Student: The target is the Antitoxin SocA-like Panacea domain-containing protein.

Target sequence: MSVTALQAAKHACEASGWKLTNLQLQKILYIAQMVYAGKNEGKRLISGGDFEAWDYGPVLPSLYHRVSAFGSSPIKNVFHGVEEIDDTEVADFIAKAAKELSSVQPFRLVEYVHDKHSAWHKHYHPGVRGITIPHESVIEENKSRAKAQKAKTANAKA

Starting minibinder sequence: QEDESEFTFLTIRKKLSSEKEDKKLLRKQYNRVKAEAEGKSEEEIKAAMEEEDENFDYKKALKELLEAFDRSMKNQ

Predicted structure:
């Protein structure tokens, strides 16, 4: 079951102890969406709009604007009244992503989502605003990365 | 395939790379952004990205990069 961007953001921030900046939040939610698609037949984790290809990677514009007042500082709770996520599996998935990736250097996350095989790289064009990243491309990125991970796992066992 | 209580791609390849690679990436990104802001040529930007500095202040650079990100986003 999909959730709204605000529900996902609230839960991610709670799970990470309210230490995420806007940059971290956007990248973590994108990565969660991309990984989720592979496990759930291409279904969206987050509903209500597609990520856009901005200079520093995928961004959900409405979420960006909700938290933009914090600038580069950790996000404080601006999610009062945002409904909790009912689906325990979805909530746990988002929480796991937030907890694991919150300790990653933020621009390492930017490099990850900028990869030459990523959905962002496929669609991004400098100087062009509002480029939507089609969910189909998010699914393609998942498949590409899953194949690469299988190859590394096979090599480690050899 | 591996049971690590989910999320996965081997939970983003066990939280992406060594600390040394993270520091190198941060330095390269900081030098790039600074050179771009100073109006340097593409050749000068490439050179700046490869510069090493034993006294590089990673904490300050991270803060300045986050602030540059914020400024960039306000112009989108």
């Amino acid at each position: 079951m999909s959730v709204t961007a605000l529900q996902a953001a609230k839960h991610a921030c709670e799970a990470s102890g309210w230490k995420l900046t806007n940059l971290q939040l956007q990248k973590i939610l994108y990565i969660a969406q991309m990984v989720y698609a592979g496990k759930n037949e291409g279904k969206r984790l987050i509903s209500g709009g597609d990520f856009e290809a901005w200079d520093y990677g995928p961004v959900l514009p409405s979420l960006y604007h909700r938290v933009s007042a914090f600038g580069s500082s950790p996000i404080k709770n601006v999610f009062h009244g945002v409904e909790e996520i009912d689906d325990t599996e979805v909530a746990d998935f988002i929480a796991k992503a937030a907890k694991e990736l919150s300790s990653v250097q933020p621009f390492r996350l930017v490099e990850y989502v900028h990869d030459k095989h990523s959905a962002w790289h496929k669609h991004y064009h400098p100087g062009v605003r509002g480029i939507t990243i089609p969910h189909e491309s998010v699914i393609e990125e998942n498949k590409s990365r899953a194949k690469a991970q299988k190859a590394k796992t096979a090599n480690a066992k050899a | 395939q591996e049971d690590e209580s989910e999320f996965t791609f081997l939970t983003i390849r066990k939280k992406l790379s060594s600390e040394k690679e993270d520091k190198k990436l941060l330095r390269k990104q900081y030098n790039r952004v600074k050179a771009e802001a100073e109006g340097k040529s593409e050749e000068e930007i490439k050179a700046a990205m490869e510069e090493e500095d034993e006294n590089f202040d990673y904490k300050k650079a991270l803060k300045e990069l986050l602030e540059a990100f914020d400024r960039s986003m306000k112009n989108q």

Tutor: Every structure here is modeled, and every effect on binding is a prediction rather than a measurement.

Student: Does the F9W, Q76E variant of the binder bind more tightly than the starting design?

Tutor: No, predicted binding is essentially unchanged. The binder shifts: W9 keeps target V35 but trades M34, N142, R145 and A146 for a hydrophobic patch that includes I31, F93 and L101. Binder F7 leaves F93, K96 and A97, so one aromatic ring may simply be replacing another. E76 keeps the glutamine's contacts with target W54 and R129. The starting design remains the incumbent.

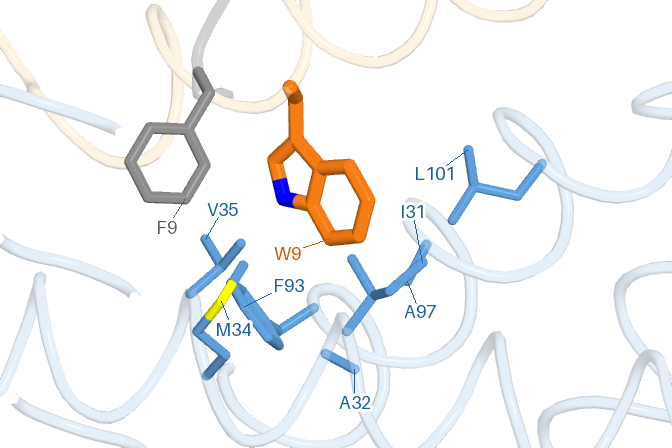
F9W near target I31, V35, F93 and L101, with the old side chain gray, the new one orange and target residues blue. Here and below, any dashes link polar atoms that lie close in one sampled model; the discussion ignores those that don't recur across predictions.

Student: Which direction does binding move with L26I?

Tutor: Nowhere; the prediction stays flat. Either side chain, on the binder's second helix, rests against target Q105, as one might expect of two hydrophobic isomers. Binder L25 and L66 pick up target F107 and P106, respectively, to no clear benefit.

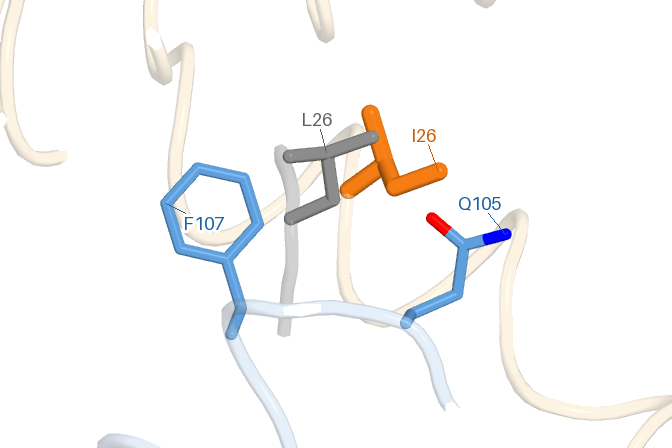
L26I beside target Q105 and F107.

Student: Do L16F and D70L together strengthen or weaken the complex?

Tutor: They are predicted to weaken it. In the incumbent, L16 on the first helix lies against target R108 and Y112, and D70 on the fourth meets target G71. The variant cannot be placed reliably, so its contacts are unknown, and neither substitution can be blamed alone.

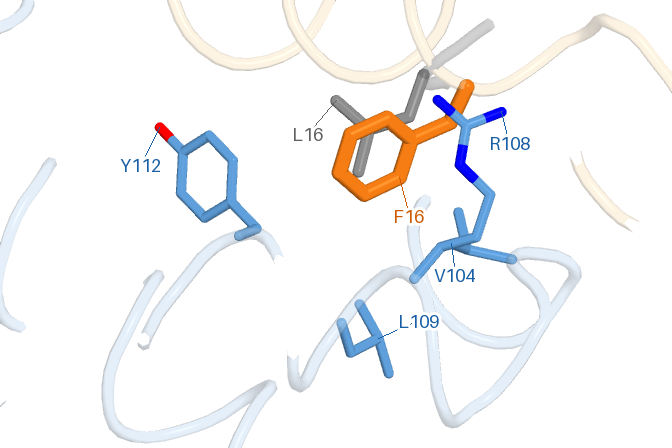
L16F among target V104, R108, L109 and Y112.

Student: Does binding get worse or better with L26F and N75S?

Tutor: Most likely neither, by the prediction. Binder L26 contacts target Q105, while N75, at the end of the fourth helix, only grazes target R129. The variant's position is too uncertain to say what the new side chains do, and the incumbent stays.

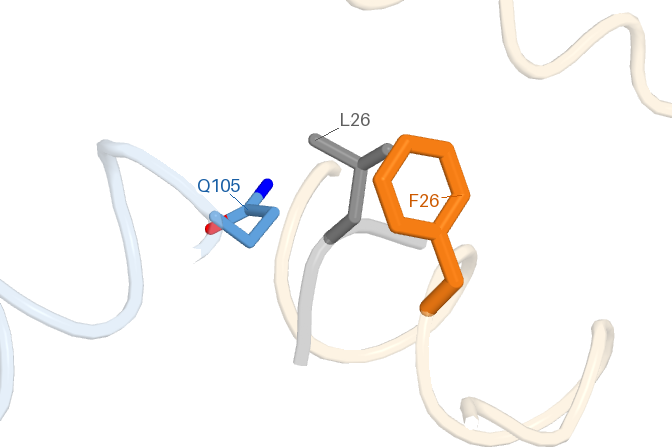
L26F near target Q105, with the variant laid onto the incumbent's pose.

Student: Does M73I bind more tightly than the incumbent?

Tutor: No, computed binding is about the same. M73, on the fourth helix, nestles among target W54, V59 and Y64. Isoleucine is also hydrophobic, but without a trustworthy model of the complex, there is no telling whether it fills that space.

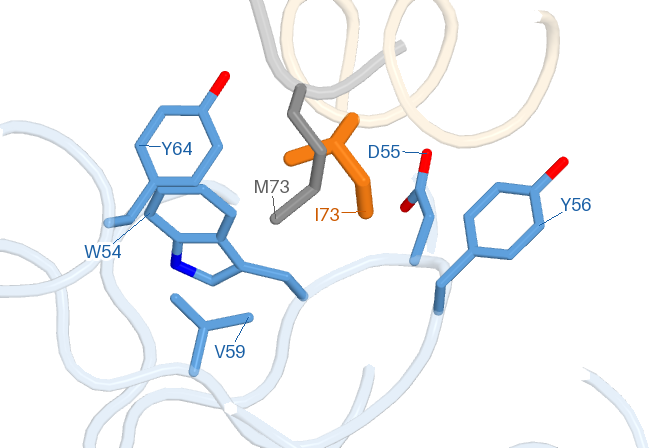
M73I near target W54, V59 and Y64, with the variant overlaid on the incumbent's pose.

Student: Which way does binding move with I12Y?

Tutor: It stays level in the prediction. I12, on the first helix, touches target I31, L101 and Y112, whereas the bulkier tyrosine finds no lasting partner. Binder F9 also loses target M34, N142 and R145. New contacts may compensate: binder S5 hydrogen-bonds to target E100, and binder E6 leans on target V35 and K39.

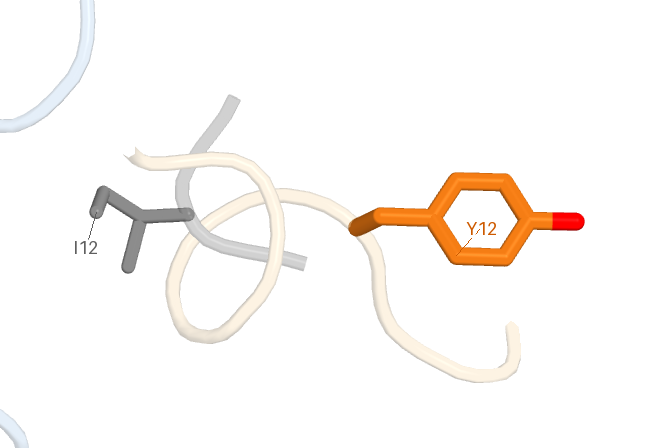
I12Y with the old binder laid onto the new pose, and no target residue close enough to draw.

Student: Does Q29H strengthen or weaken the complex?

Tutor: It is expected to do neither. On the second helix, histidine settles against target F107, which glutamine only brushes. Binder L25 also gains F107, but binder L66 loses it, so the packing around that ring may just be redistributed. The starting design is still the incumbent.

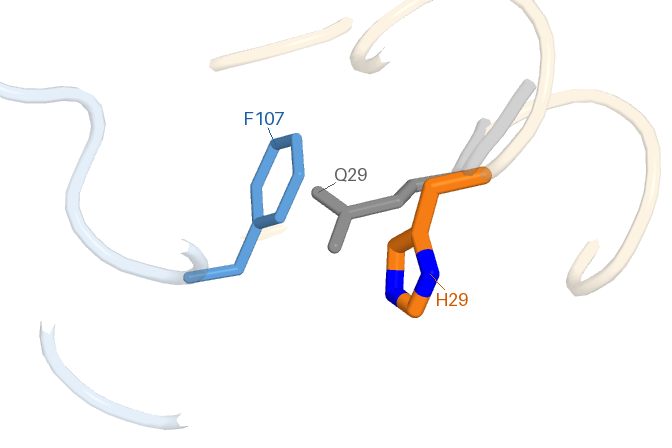
Q29H beside target F107, with the old binder laid onto the new pose.

Student: Can you tell me whether binding gets worse or better with I12M?

Tutor: Far better, by the prediction, and this variant becomes the incumbent. Methionine keeps only target I31, giving up L101 and Y112, so its own contacts don't explain the gain. The binder shifts, however: its F7 moves from target F93, K96 and A97 to R145 and A146, and its F9 reaches target I31. A flexible, unbranched side chain may let both rings seat better than isoleucine or tyrosine does.

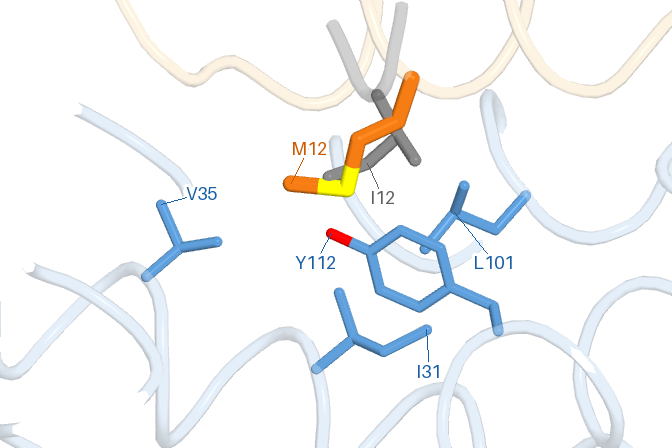
I12M among target I31, V35, L101 and Y112.

Student: Does adding E4D make this incumbent bind more tightly?

Tutor: No, predicted binding hardly changes. E4, in the binder's opening loop, only skims target Q149 and T153, and the shorter aspartate makes no persistent contact. Binder F7 loses target A146 at no evident cost. E4 stays.

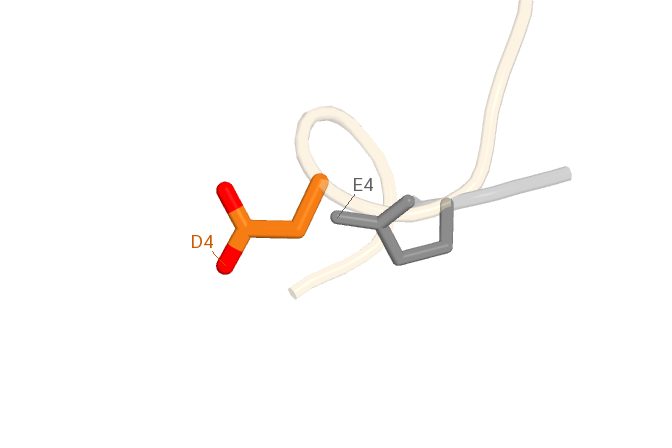
E4D, with no target residue near enough to draw.

Student: Which direction does binding move with R13Y and D70L?

Tutor: Sharply downward, in the prediction. In the incumbent, R13 on the first helix forms a salt bridge with target E100, and binder D70 sits against target G71. The variant has no dependable placement. Tyrosine cannot keep that charge pairing, which may matter, but D70L also appears in the weaker L16F variant and could be responsible here too.

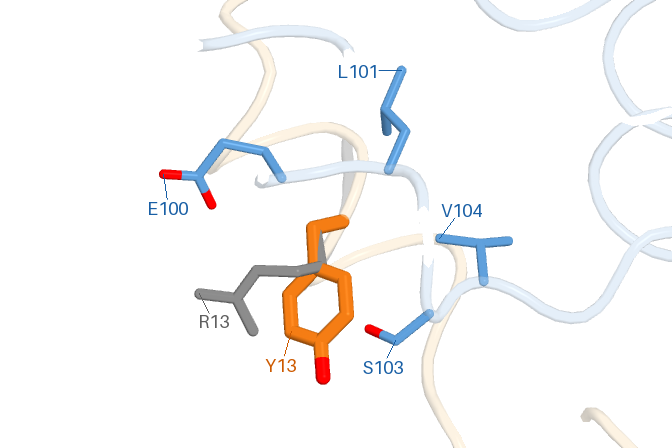
R13Y near target E100, L101, S103 and V104.

Student: Do F7Y and L66I strengthen or weaken the complex?

Tutor: They weaken it, as modeled. F7, in the opening loop, contacts target M34, V35, Y112, R145 and A146. Tyrosine keeps only A146, hydrogen-bonding to its backbone, so the hydroxyl may draw the ring out of its seat. On the fourth helix, I66 gives up leucine's contact with target F107 and merely grazes target S72. Either loss could account for the decline.

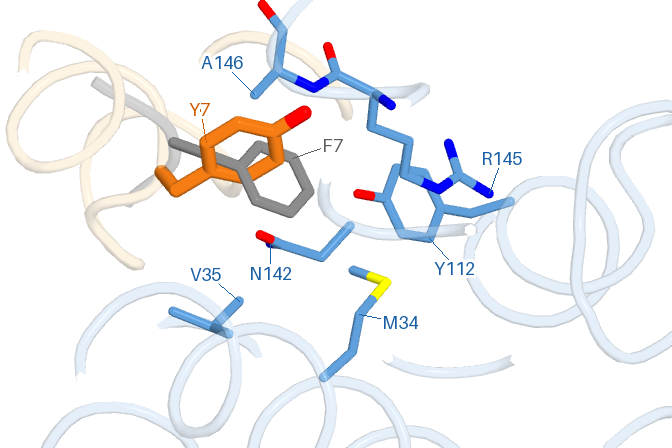
F7Y among target M34, V35, Y112, R145 and A146.

Student: Is binding worse or better with E6F and Q76E?

Tutor: Much worse, the prediction says. In the opening loop, E6 hardly reaches target Q149, and F6 finds no stable partner. At the binder's other end, E76 keeps target W54 but swaps a hydrogen bond to the backbone of D55 for a backbone bond with R129, and brings a negative charge near D55. Repulsion is plausible, though Q76E alongside F9W shows no net penalty in the starting design, and E6F may contribute.

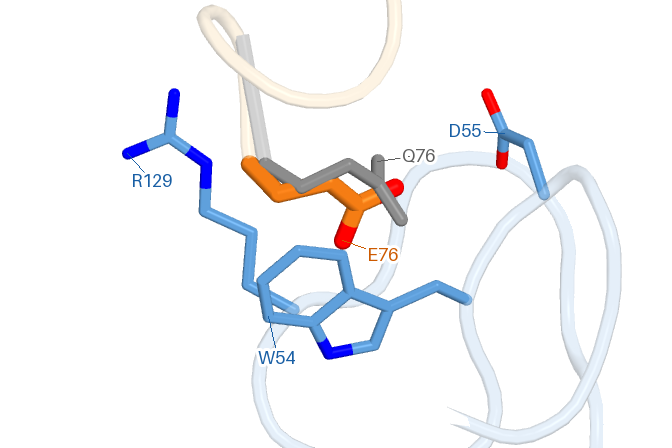
Q76E beside target W54, D55 and R129.

Student: Does the L26M, F69L variant bind more tightly than the incumbent?

Tutor: No; predicted binding is weaker. On the fourth helix, F69 lies against target L23 and Y56, while leucine keeps Y56 and exchanges L23 for F107. Binder L26 has no regular partner in this incumbent, and methionine just brushes target Q105. Losing the broad aromatic face at 69 is a reasonable suspect, but no variant isolates it.

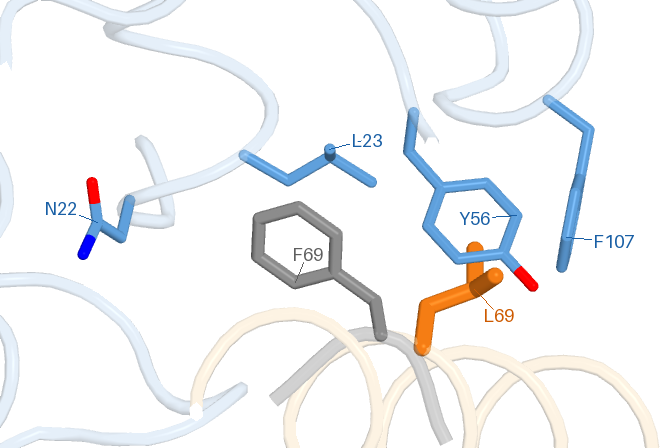
F69L among target N22, L23, Y56 and F107.

Student: Where does binding go with Q76M?

Tutor: Downward, as computed. Methionine touches target W54 and R129, but glutamine's hydrogen bond to the backbone of target D55 disappears, as does the one from binder S72 to D55. This site seems to reward a polar amide over extra hydrophobic contact.

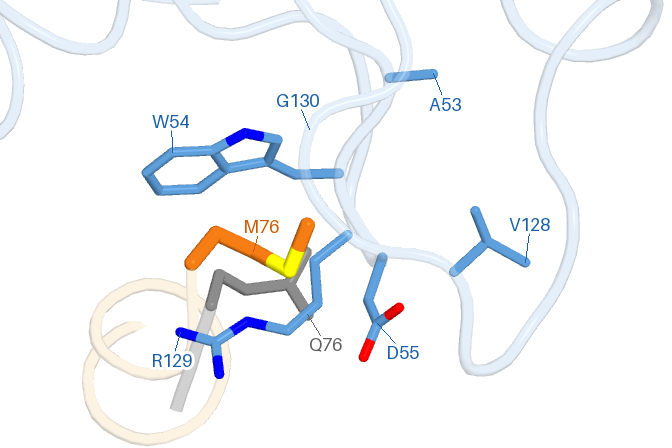
Q76M near target W54, D55 and R129.

Student: Does D22N strengthen or weaken the complex?

Tutor: It is predicted to strengthen it, and joins I12M in the incumbent. D22, on the second helix, touches target Q105 and forms a salt bridge with target R108; asparagine simply rests against R108. The contacts alone don't explain the gain. Perhaps a neutral amide costs less to withdraw from water than a carboxylate, outweighing the lost bridge.

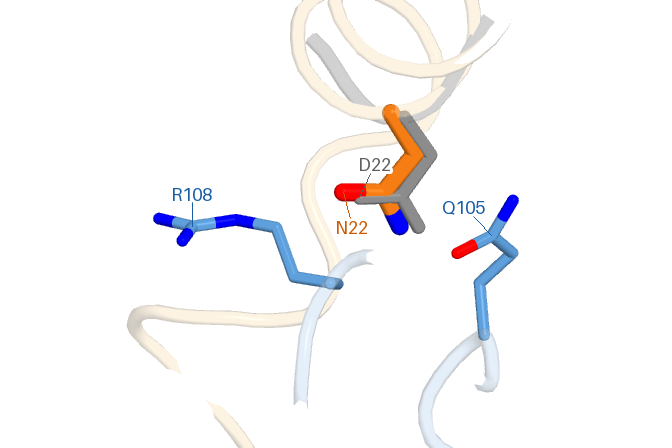
D22N beside target Q105 and R108.

Student: Does binding get worse or better with K74L?

Tutor: Most likely neither, by the prediction. This fourth-helix position keeps its backbone hydrogen bond with target Y64, which needs no particular side chain. Elsewhere, the binder gains packing against target P106, F107 and V110 and loses some against E111 and V59. K74 stays.

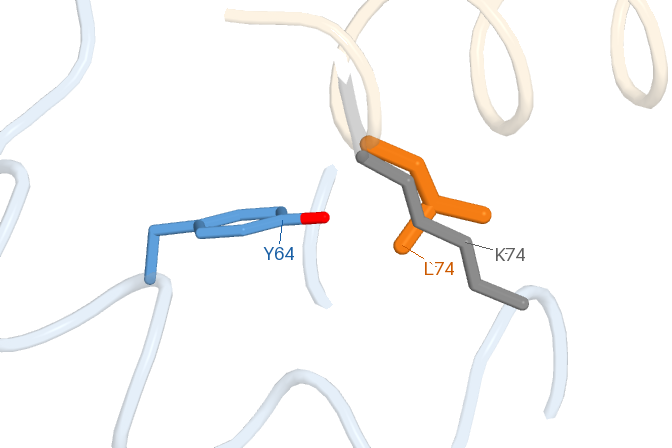
K74L beside target Y64.

Student: Does the T11S, L62Y variant bind more tightly than the incumbent?

Tutor: Yes, it is predicted to bind far more tightly, and both substitutions are carried forward. Neither threonine nor serine at 11, on the first helix, holds a target contact. On the fourth helix, L62 meets target F107, while tyrosine covers P106 too, and aromatic rings often pack well against proline. Binder E21 and N22 gain backbone hydrogen bonds with target R108 and Q105, although binder S72 loses target D55 and binder M73 loses target W54. The tyrosine offers a tempting explanation, but the credit belongs to the pair.

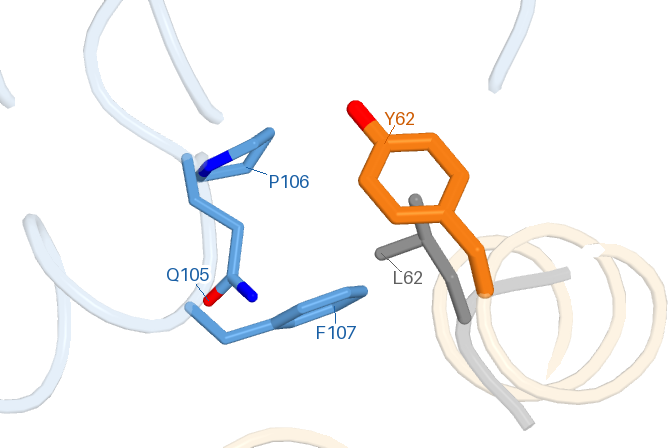
L62Y near target Q105, P106 and F107.

Student: Which direction does binding move with L26W?

Tutor: Steeply downward, in the prediction. Binder L26 now lies against target F107; tryptophan instead contacts and hydrogen-bonds to target Q105. Binder S72 regains target D55, but the backbone hydrogen bonds from binder E21, N22 and K74 to target R108, Q105 and Y64 vanish. The large indole may disturb the close fit of this incumbent, although the smaller phenylalanine, paired with N75S, appears tolerated in the starting design.

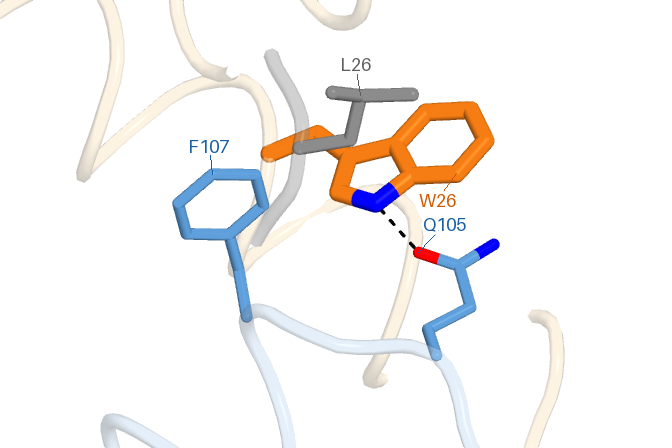
L26W beside target Q105 and F107.

Student: Which design is best overall?

Tutor: The one carrying T11S, I12M, D22N and L62Y. It is predicted to bind far better than the start, and its interface is modeled with confidence.

Its sequence: QEDESEFTFLSMRKKLSSEKENKKLLRKQYNRVKAEAEGKSEEEIKAAMEEEDENFDYKKAYKELLEAFDRSMKNQ

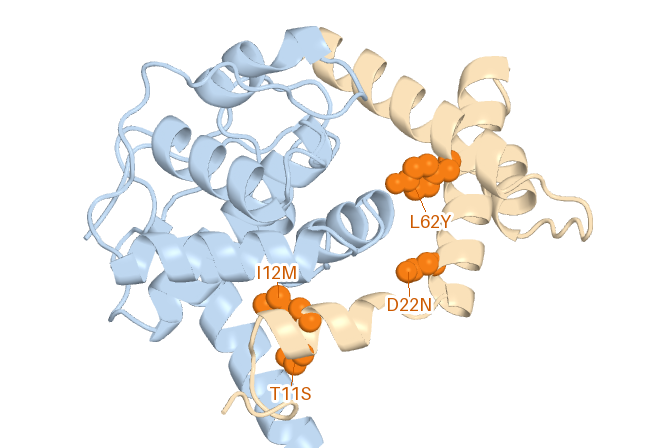
The whole final complex, with the target pale blue, the binder pale orange and the side chains of T11S, I12M, D22N and L62Y as orange spheres.

Student: So what does this target want from a binder?

Tutor: The predictions favor hydrophobic packing edged with polar contacts. Near the binder's beginning, that means F7 against target M34, R145 and A146, F9 in the patch around target I31 and F93, and a flexible methionine at 12. Binder R13 pairs with target E100, and binder L16 meets target V104, R108 and Y112.

Target F107 is surrounded by binder L25, L26, Y62, L65, L66 and F69. The favored arrangement has aromatic rings at 62 and 69, though neither is tested alone, a moderately sized side chain at 26, and a neutral amide nearby at 22. At the binder's end, glutamine at 76 is preferred, hydrogen-bonding to target D55.

The predictions argue against tryptophan at binder position 26 and methionine at 76. On the less direct evidence of paired substitutions, they also discourage tyrosine at 7 or 13, leucine at 69 or 70, and a negative charge beside target D55. Contacts alone are an incomplete guide, since both I12M and D22N give some up while improving predicted binding.